# Changing the interface of a minibinder against an IPExxxVDY family protein

Target, an IPExxxVDY family protein from a Flavobacteriales bacterium: MAKLVLSLSENEFDFGLLAICSHIKDYRIGWEINRYLNLDLQRIDDLELKTPLGITSFSFFSCFNEDTNVSVYLLANRSEGGLLIPEKKQVDFFLIIKEADESYHNEVLLELKKTPNILAAYAINPSELKSKNNLLF

Starting binder, 66 residues: SEEEESDELFVFIAKNALRVGAGEFSPEELAILRRVVEEWESLTPGERRELKAQGEEIVERWLAAR

Predicted starting complex, target first:
């Protein structure tokens, strides 16, 4: 019972999660990341979150590599209605990487650290977040 | 160059505006944004400057309203 439950739970959070600290706007940082990491992030409909104060939305970009089946998402942590992941108050954006391994996550992290206007970047284990269910989309 | 980077950012924002904000624009504004996204590579430098002058106001208004 416990072993099976843990196995199912771990599959939902087996994605790369990179925190980004930056002062620039969402439309600029997406372009910067595309340029320096050779990605094709494009704006998609905002991610909506129900909060006690109402529905709020977070800027959202995605791209998909048909050759590798890797998906990359850029997601704001800040909205007019609060934070997507409140326990990470200093994070401005998350880069989320699906269907890739830890080696690729680390390569992307190193490139983020070299990207202009990114003040800091670091990896987070998504399963350790209190608000991790907000990252299921 | 700085002008090339500014142009690339402008085209990127116009593309994003069309992807998620198309319903927020008049038919005339949509026509301008579509020209930016679809025709940019085929335009002369003069045509690009004229089109960008038209499109910057649209893009800036869209960003400010968000």
């Amino acid at each position: 019972m416990a072993k099976l439950v843990l196995s199912l739970s771990e599959n939902e959070f087996d994605f790369g999660l990179l925190a980004i600290c930056s002062h620039i706007k969402d439309y600029r940082i997406g372009w910067e990341i595309n340029r320096y990491l050779n990605l094709d992030l494009q704006r998609i409909d905002d991610l909506e979150l129900k909060t006690p104060l109402g529905i709020t939305s977070f800027s959202f970009f995605s791209c998909f590599n048909e050759d590798t089946n890797v998906s990359v998402y850029l997601l704001a942590n800040r909205s007019e209605g609060g934070l997507l992941i409140p326990e990470k108050k200093q994070v401005d954006f998350f880069l989320i990487i699906k269907e890739a391994d830890e080696s690729y996550h680390n390569e992307v992290l190193l490139e983020l650290k070299k990207t202009p206007n990114i003040l800091a970047a670091y990896a987070i284990n998504p399963s350790e977040l209190k608000s991790k269910n907000n990252l299921l989309f | 160059s700085e002008e090339e980077e500014s142009d690339e950012l402008f085209v990127f924002i116009a593309k994003n505006a069309l992807r998620v904000g198309a319903g927020e624009f008049s038919p005339e504004e949509l026509a301008i944004l579509r020209r930016v996204v679809e025709e940019w590579e085929s335009l002369t430098p003069g045509e690009r400057r004229e089109l960008k002058a038209q499109g910057e106001e649209i893009v800036e208004r869209w960003l400010a309203a968000r």

The target site had a helical part (Y27, R28, G30, W31, N34 and R35), a loop from L41 to D45, and F61 on a strand. The binder laid helix 1 across the helical part and the loop, while helix 3 reached target Y27.

All structures and outcomes here were computed, and none was measured in an experiment. Each step was compared with the parent sequence, the best design up to that point.

## Step 1: L9Y/I13V

In helix 1, binder L9 rested against target R28 and W31, and binder I13 against target Y27. With L9Y/I13V, the design ranked higher and became the parent sequence.

Binder Y9 kept the leucine's partners and added target Y27, which V13 still touched. Binder F12 and N16 also gained contact with that ring, and N16 formed a hydrogen bond to target Q42. A larger aromatic side chain one turn from a smaller aliphatic one may have fitted better around target Y27, though neither change was tested alone.

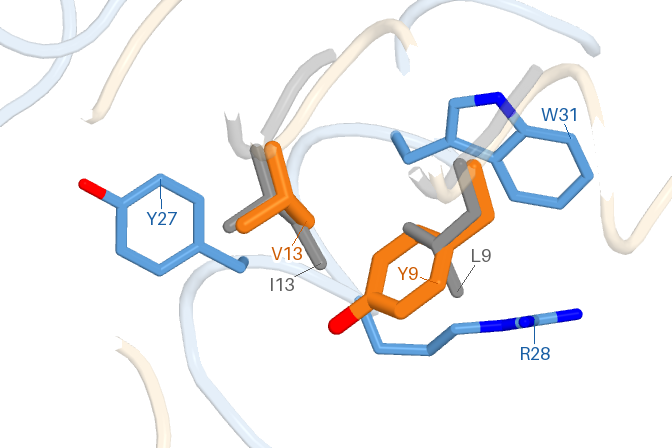
L9Y/I13V beside target Y27, R28 and W31, with old side chains in gray, new ones in orange and target residues in blue. Dashes in these pictures mark polar contacts in a single prediction; the text follows the consensus of the predictions, so the two can differ.

## Step 2: L63Y

Binder L63, in helix 3, leaned on target Y27. Replacing it with tyrosine ranked far lower, and the leucine stayed.

The new ring touched target K25 and Y27 and hydrogen-bonded to target D26. Elsewhere, however, binder W62 lost its hydrogen bond to target Y27, binder R66 lost its packing there, and the salt bridge from binder E5 to target R35 disappeared. The bulkier residue probably made its local contacts at the expense of the wider fit.

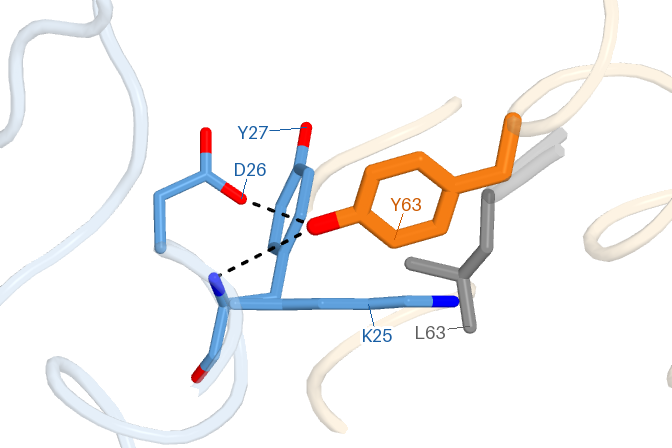
L63Y with target K25, D26 and Y27.

## Step 3: Y9H/K15R

Binder Y9 spanned target Y27, R28 and W31, while binder K15, further along helix 1, met target Q42. Y9H/K15R ranked far below the parent sequence and was dropped.

No reliable pose emerged. Histidine is smaller and more polar than tyrosine and may have covered the target's aromatic rings poorly, but this step could not separate the two changes.

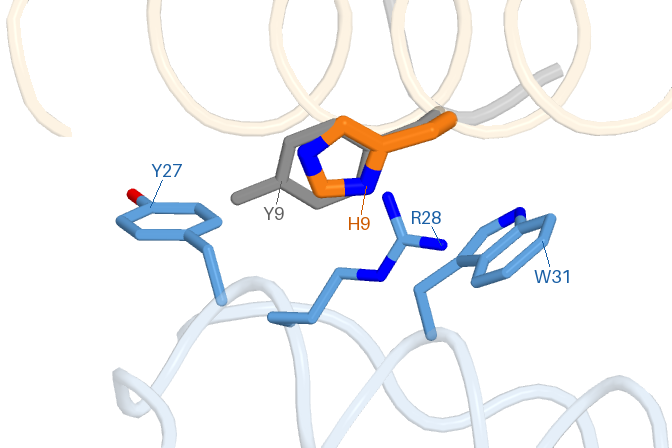
Y9H laid onto the parent's pose, with target Y27, R28 and W31.

## Step 4: F12Y

Binder F12 sat in helix 1 among target Y27, G30, W31 and F61. F12Y, which added a hydroxyl, ranked about level, and the parent sequence was retained.

Tyrosine kept the first three contacts, lost target F61 and hydrogen-bonded to the backbone of target L41. The new bond may have roughly repaid the lost packing and the cost of burying a polar group.

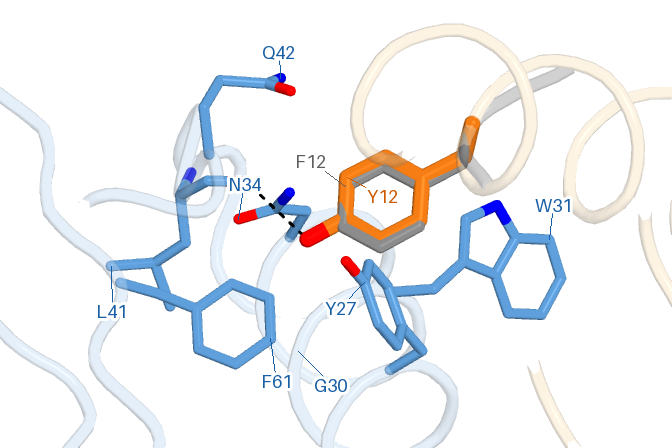
F12Y among target Y27, G30, W31, N34, L41, Q42 and F61.

## Step 5: Y9E/R66I

This step replaced binder Y9, which lay against target Y27, R28 and W31, and the terminal R66. That arginine made a salt bridge to target D26 and a hydrogen bond to target S59, touched target Y27, and sat near the like charge of target R43. Y9E/R66I ranked much lower and was discarded.

The binder could not be placed with confidence. Either exchanging an aromatic ring for a carboxylate or removing the arginine's polar contacts could have been responsible.

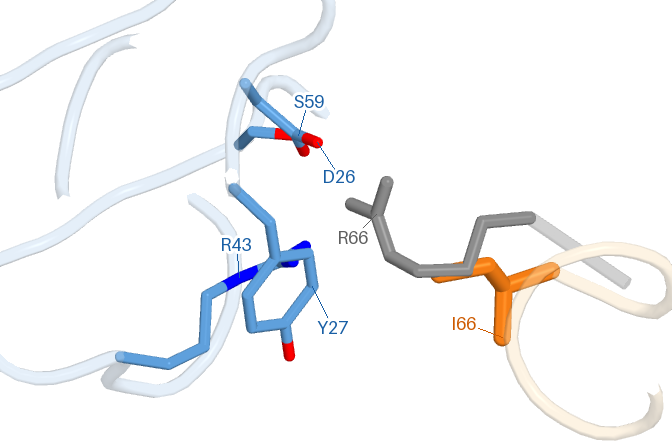
R66I laid onto the parent's pose, with target D26, Y27, R43 and S59.

## Step 6: F12L

F12L put a branched aliphatic side chain where the binder's ring had met target Y27, G30, W31 and F61. It ranked far lower, so phenylalanine remained.

The prediction gave no dependable pose. Since tyrosine had been tolerated, the position seemed to need the size or flat face of an aromatic ring, beyond hydrophobicity alone.

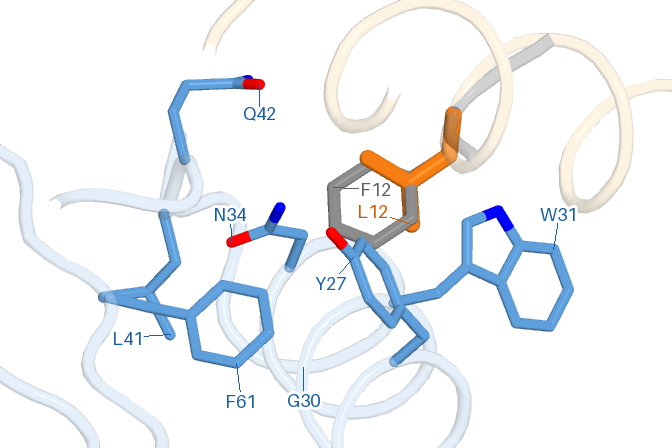
F12L laid onto the parent's pose, with target residues including Y27, G30, W31 and F61.

## Step 7: E8W

Binder E8, in helix 1, touched target W31 and formed a salt bridge with target R35. A tryptophan in its place ranked far lower and was not kept.

The indole only grazed target W31 and could not form a salt bridge. Target Y27 also lost its hydrogen bond from binder W62 and its packing with binder R66. The added bulk apparently offered little locally while disturbing contacts further away.

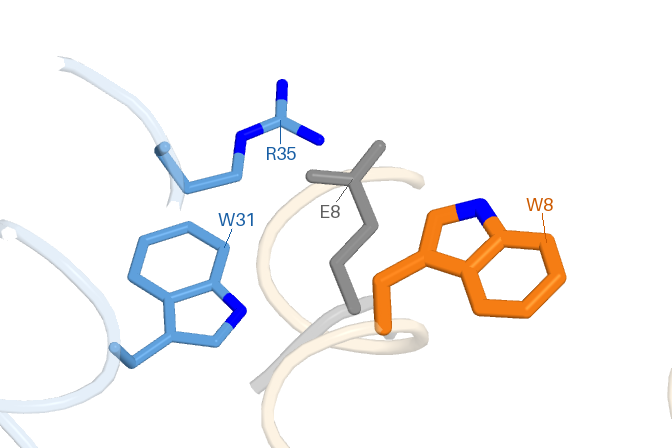
E8W with target W31 and R35.

## Step 8: R19D/V20D

Further along helix 1, binder R19 lay against target Q42 and hydrogen-bonded to the backbone of target R43, while binder V20 touched target R43 and I44. Changing both to aspartate ranked far lower, leaving the parent sequence in place.

The pose was uncertain. Although target R43 offered an opposite charge, two short carboxylates probably could not replace the arginine's reach and the valine's nonpolar surface.

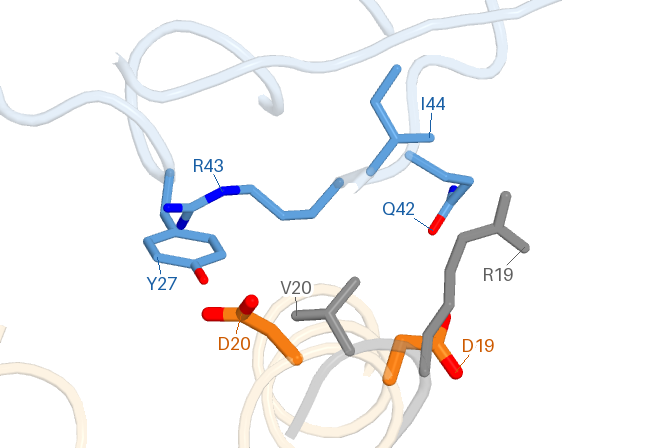
R19D/V20D with target Y27, Q42, R43 and I44.

## Step 9: E8N/F12G

Binder E8 engaged target W31 and R35, and binder F12 contacted target Y27, G30, W31 and F61. E8N/F12G ranked much lower and was set aside.

The binder took a different pose, in which neither new residue held a consistent target contact. Loss of the ring was a likely cause, given F12L, but glycine's tendency to weaken helices and the lost charge at position 8 may have contributed.

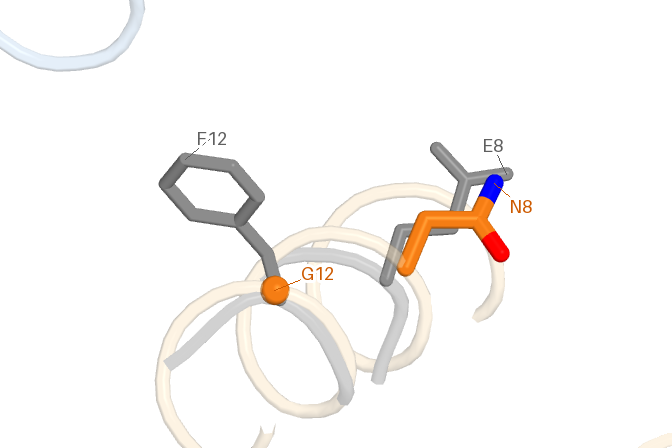
E8N/F12G, with the old binder laid onto the new pose and no target residue near enough to draw.

## Step 10: V13T/R19D

Binder V13 touched target Y27, and binder R19 reached target Q42 and the R43 backbone. The V13T/R19D variant ranked far lower and was not carried forward.

No trustworthy pose was found. Threonine put a hydroxyl at a formerly nonpolar contact, and aspartate shortened position 19 and reversed its charge. R19D had now appeared in two large drops, which cast suspicion on it without isolating it.

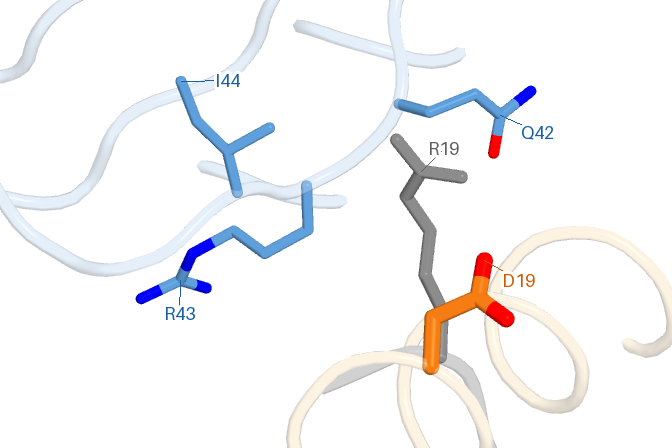
R19D with target Q42, R43 and I44.

## Step 11: E8D/K15R

Binder E8 touched target W31 and paired with target R35, while binder K15 rested on target Q42. E8D/K15R preserved both charges. It ranked higher and became the new parent sequence.

Binder D8 hydrogen-bonded to target W31 and no longer made the salt bridge, while binder R15 only brushed target Q42. The shorter acid may have been well placed to accept a bond from the indole NH, although the gain belonged to the pair. The tolerance of K15R here also pointed to Y9H as the likelier problem in step 3.

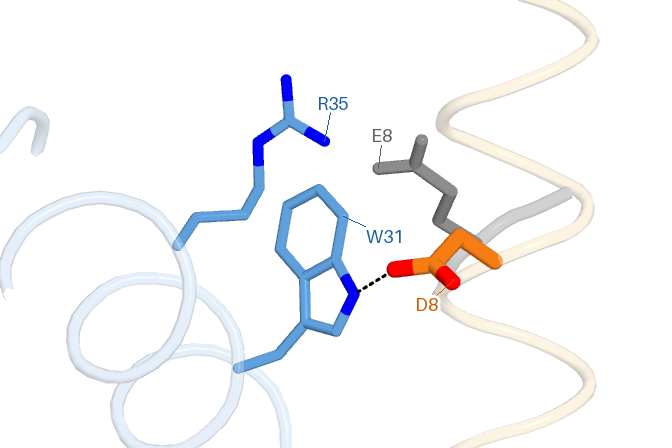
E8D with target W31 and R35.

## Step 12: A17Q

Binder A17, in helix 1, made only marginal contact with target Y27. A17Q ranked lower, and alanine was retained.

Glutamine likewise hardly reached that ring. Binder F12 gained contact with target G30 and binder R66 a salt bridge to target D46, but binder W62 lost its hydrogen bond to target Y27. These mixed shifts did not clearly explain the result.

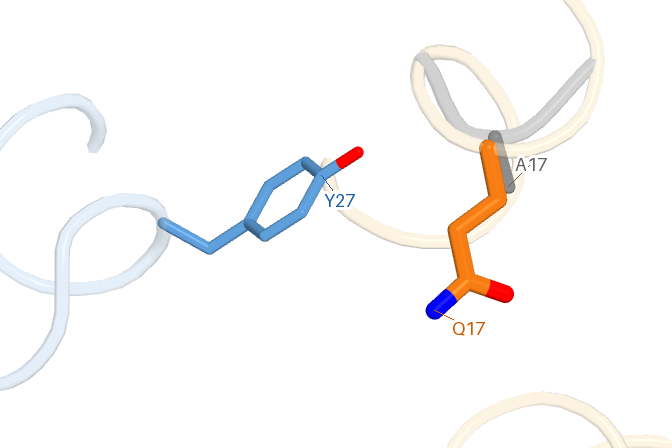
A17Q beside target Y27.

## Step 13: W62Y

In helix 3, binder W62 both packed against target Y27 and hydrogen-bonded to it. With tyrosine there, the design ranked higher and took over as the parent sequence.

Binder Y62 made the same two kinds of interaction, so the contacts alone did not explain the gain. The smaller ring may have supplied them with better geometry.

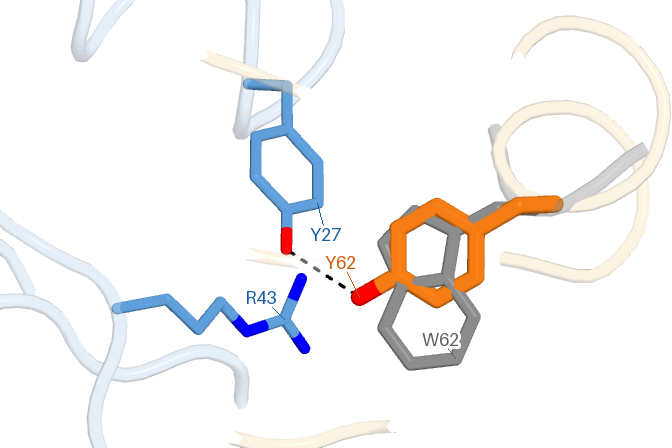
W62Y with target Y27 and R43.

## Step 14: R19F/V20A

In this parent sequence, binder R19 touched target Q42, and binder V20 touched target R43 and I44. R19F/V20A ranked far lower and was rejected.

Phenylalanine lay along target R43, I44 and D45, while alanine scarcely reached R43. Binder F12, R15 and R66 gained contacts, but binder E5 stopped packing against target R35, binder V13 left target Y27, and binder N16 lost its hydrogen bond to target Q42. The new packing on the loop may have drawn helix 1 out of its earlier fit.

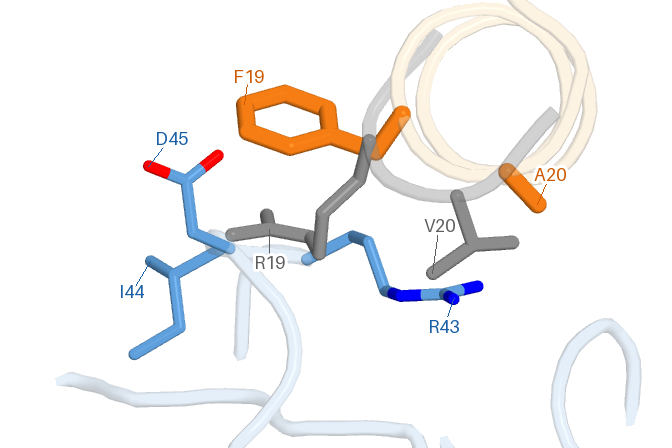
R19F/V20A with target R43, I44 and D45, the old binder laid onto the new pose.

## Step 15: Y62F/L63M

Binder Y62 and L63 both pressed on target Y27, and Y62 also hydrogen-bonded to it. Y62F/L63M ranked much lower, so neither change was kept.

Both new side chains still touched target Y27, but the hydrogen bond was gone. The missing hydroxyl was a plausible cause, since tryptophan and tyrosine had each provided that bond. The more flexible methionine could also have mattered.

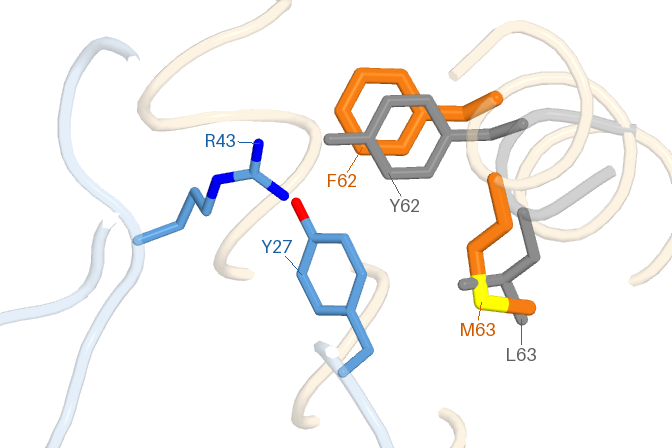
Y62F/L63M with target Y27 and R43.

## Step 16: E5A/F12N

Early in helix 1, binder E5 lay against target W31 and R35 and formed a salt bridge with the latter. Binder F12 touched target Y27, G30 and W31. E5A/F12N ranked far lower, and the parent sequence stood.

The variant had no reliable pose. Removing the ring probably hurt, as F12L had suggested, but the share due to the lost acid was unknown.

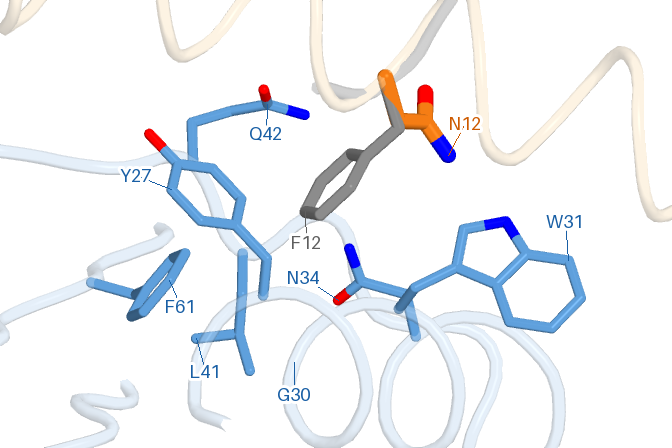
F12N laid onto the parent's pose, with target residues including Y27, G30 and W31.

## The final design

The best design came from step 13 and carried E8D/L9Y/I13V/K15R/W62Y. It ranked far higher than the start, and its interface was predicted with confidence.

Final binder: SEEEESDDYFVFVARNALRVGAGEFSPEELAILRRVVEEWESLTPGERRELKAQGEEIVERYLAAR

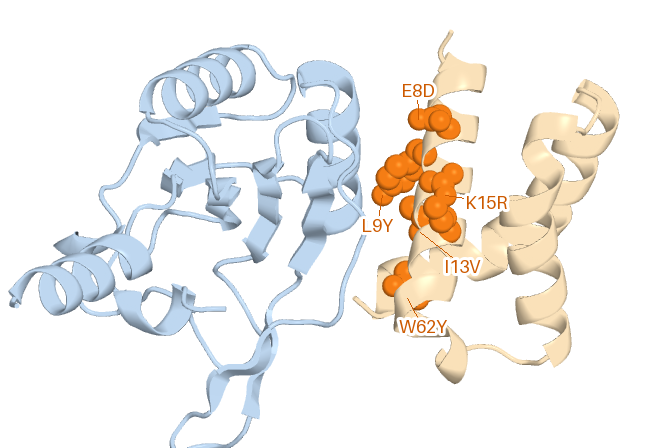
The final complex, with the target in pale blue, the binder in pale orange and side chains that differ from the start as orange spheres.

## What this target wants from a binder

The predictions favored a binder built around target Y27 and W31. In helix 1, that meant tyrosine at position 9, touching both rings, together with valine at 13, and phenylalanine or tyrosine at 12. In helix 3, they favored a hydrogen-bonding aromatic at 62, tyrosine over tryptophan, beside leucine at 63, both against target Y27.

Polar contacts flanked this core. Binder E5 paired with target R35, and a short acid at binder position 8, introduced together with K15R, hydrogen-bonded to target W31. Along the target's Q42 to I44 stretch, binder N16 supplied hydrogen bonds, while the binder's long R19 and nonpolar V20 supplied packing.

The predictions disfavored every design without an aromatic ring at binder position 12, as well as the added bulk of E8W, L63Y and, less severely, A17Q. On the weaker evidence of paired changes, they also disfavored histidine or glutamate at 9, acids at 19 and 20, R19F/V20A, and loss of the hydroxyl at 62. Variants that gained new contacts while giving up existing ones with target Y27 consistently ranked lower.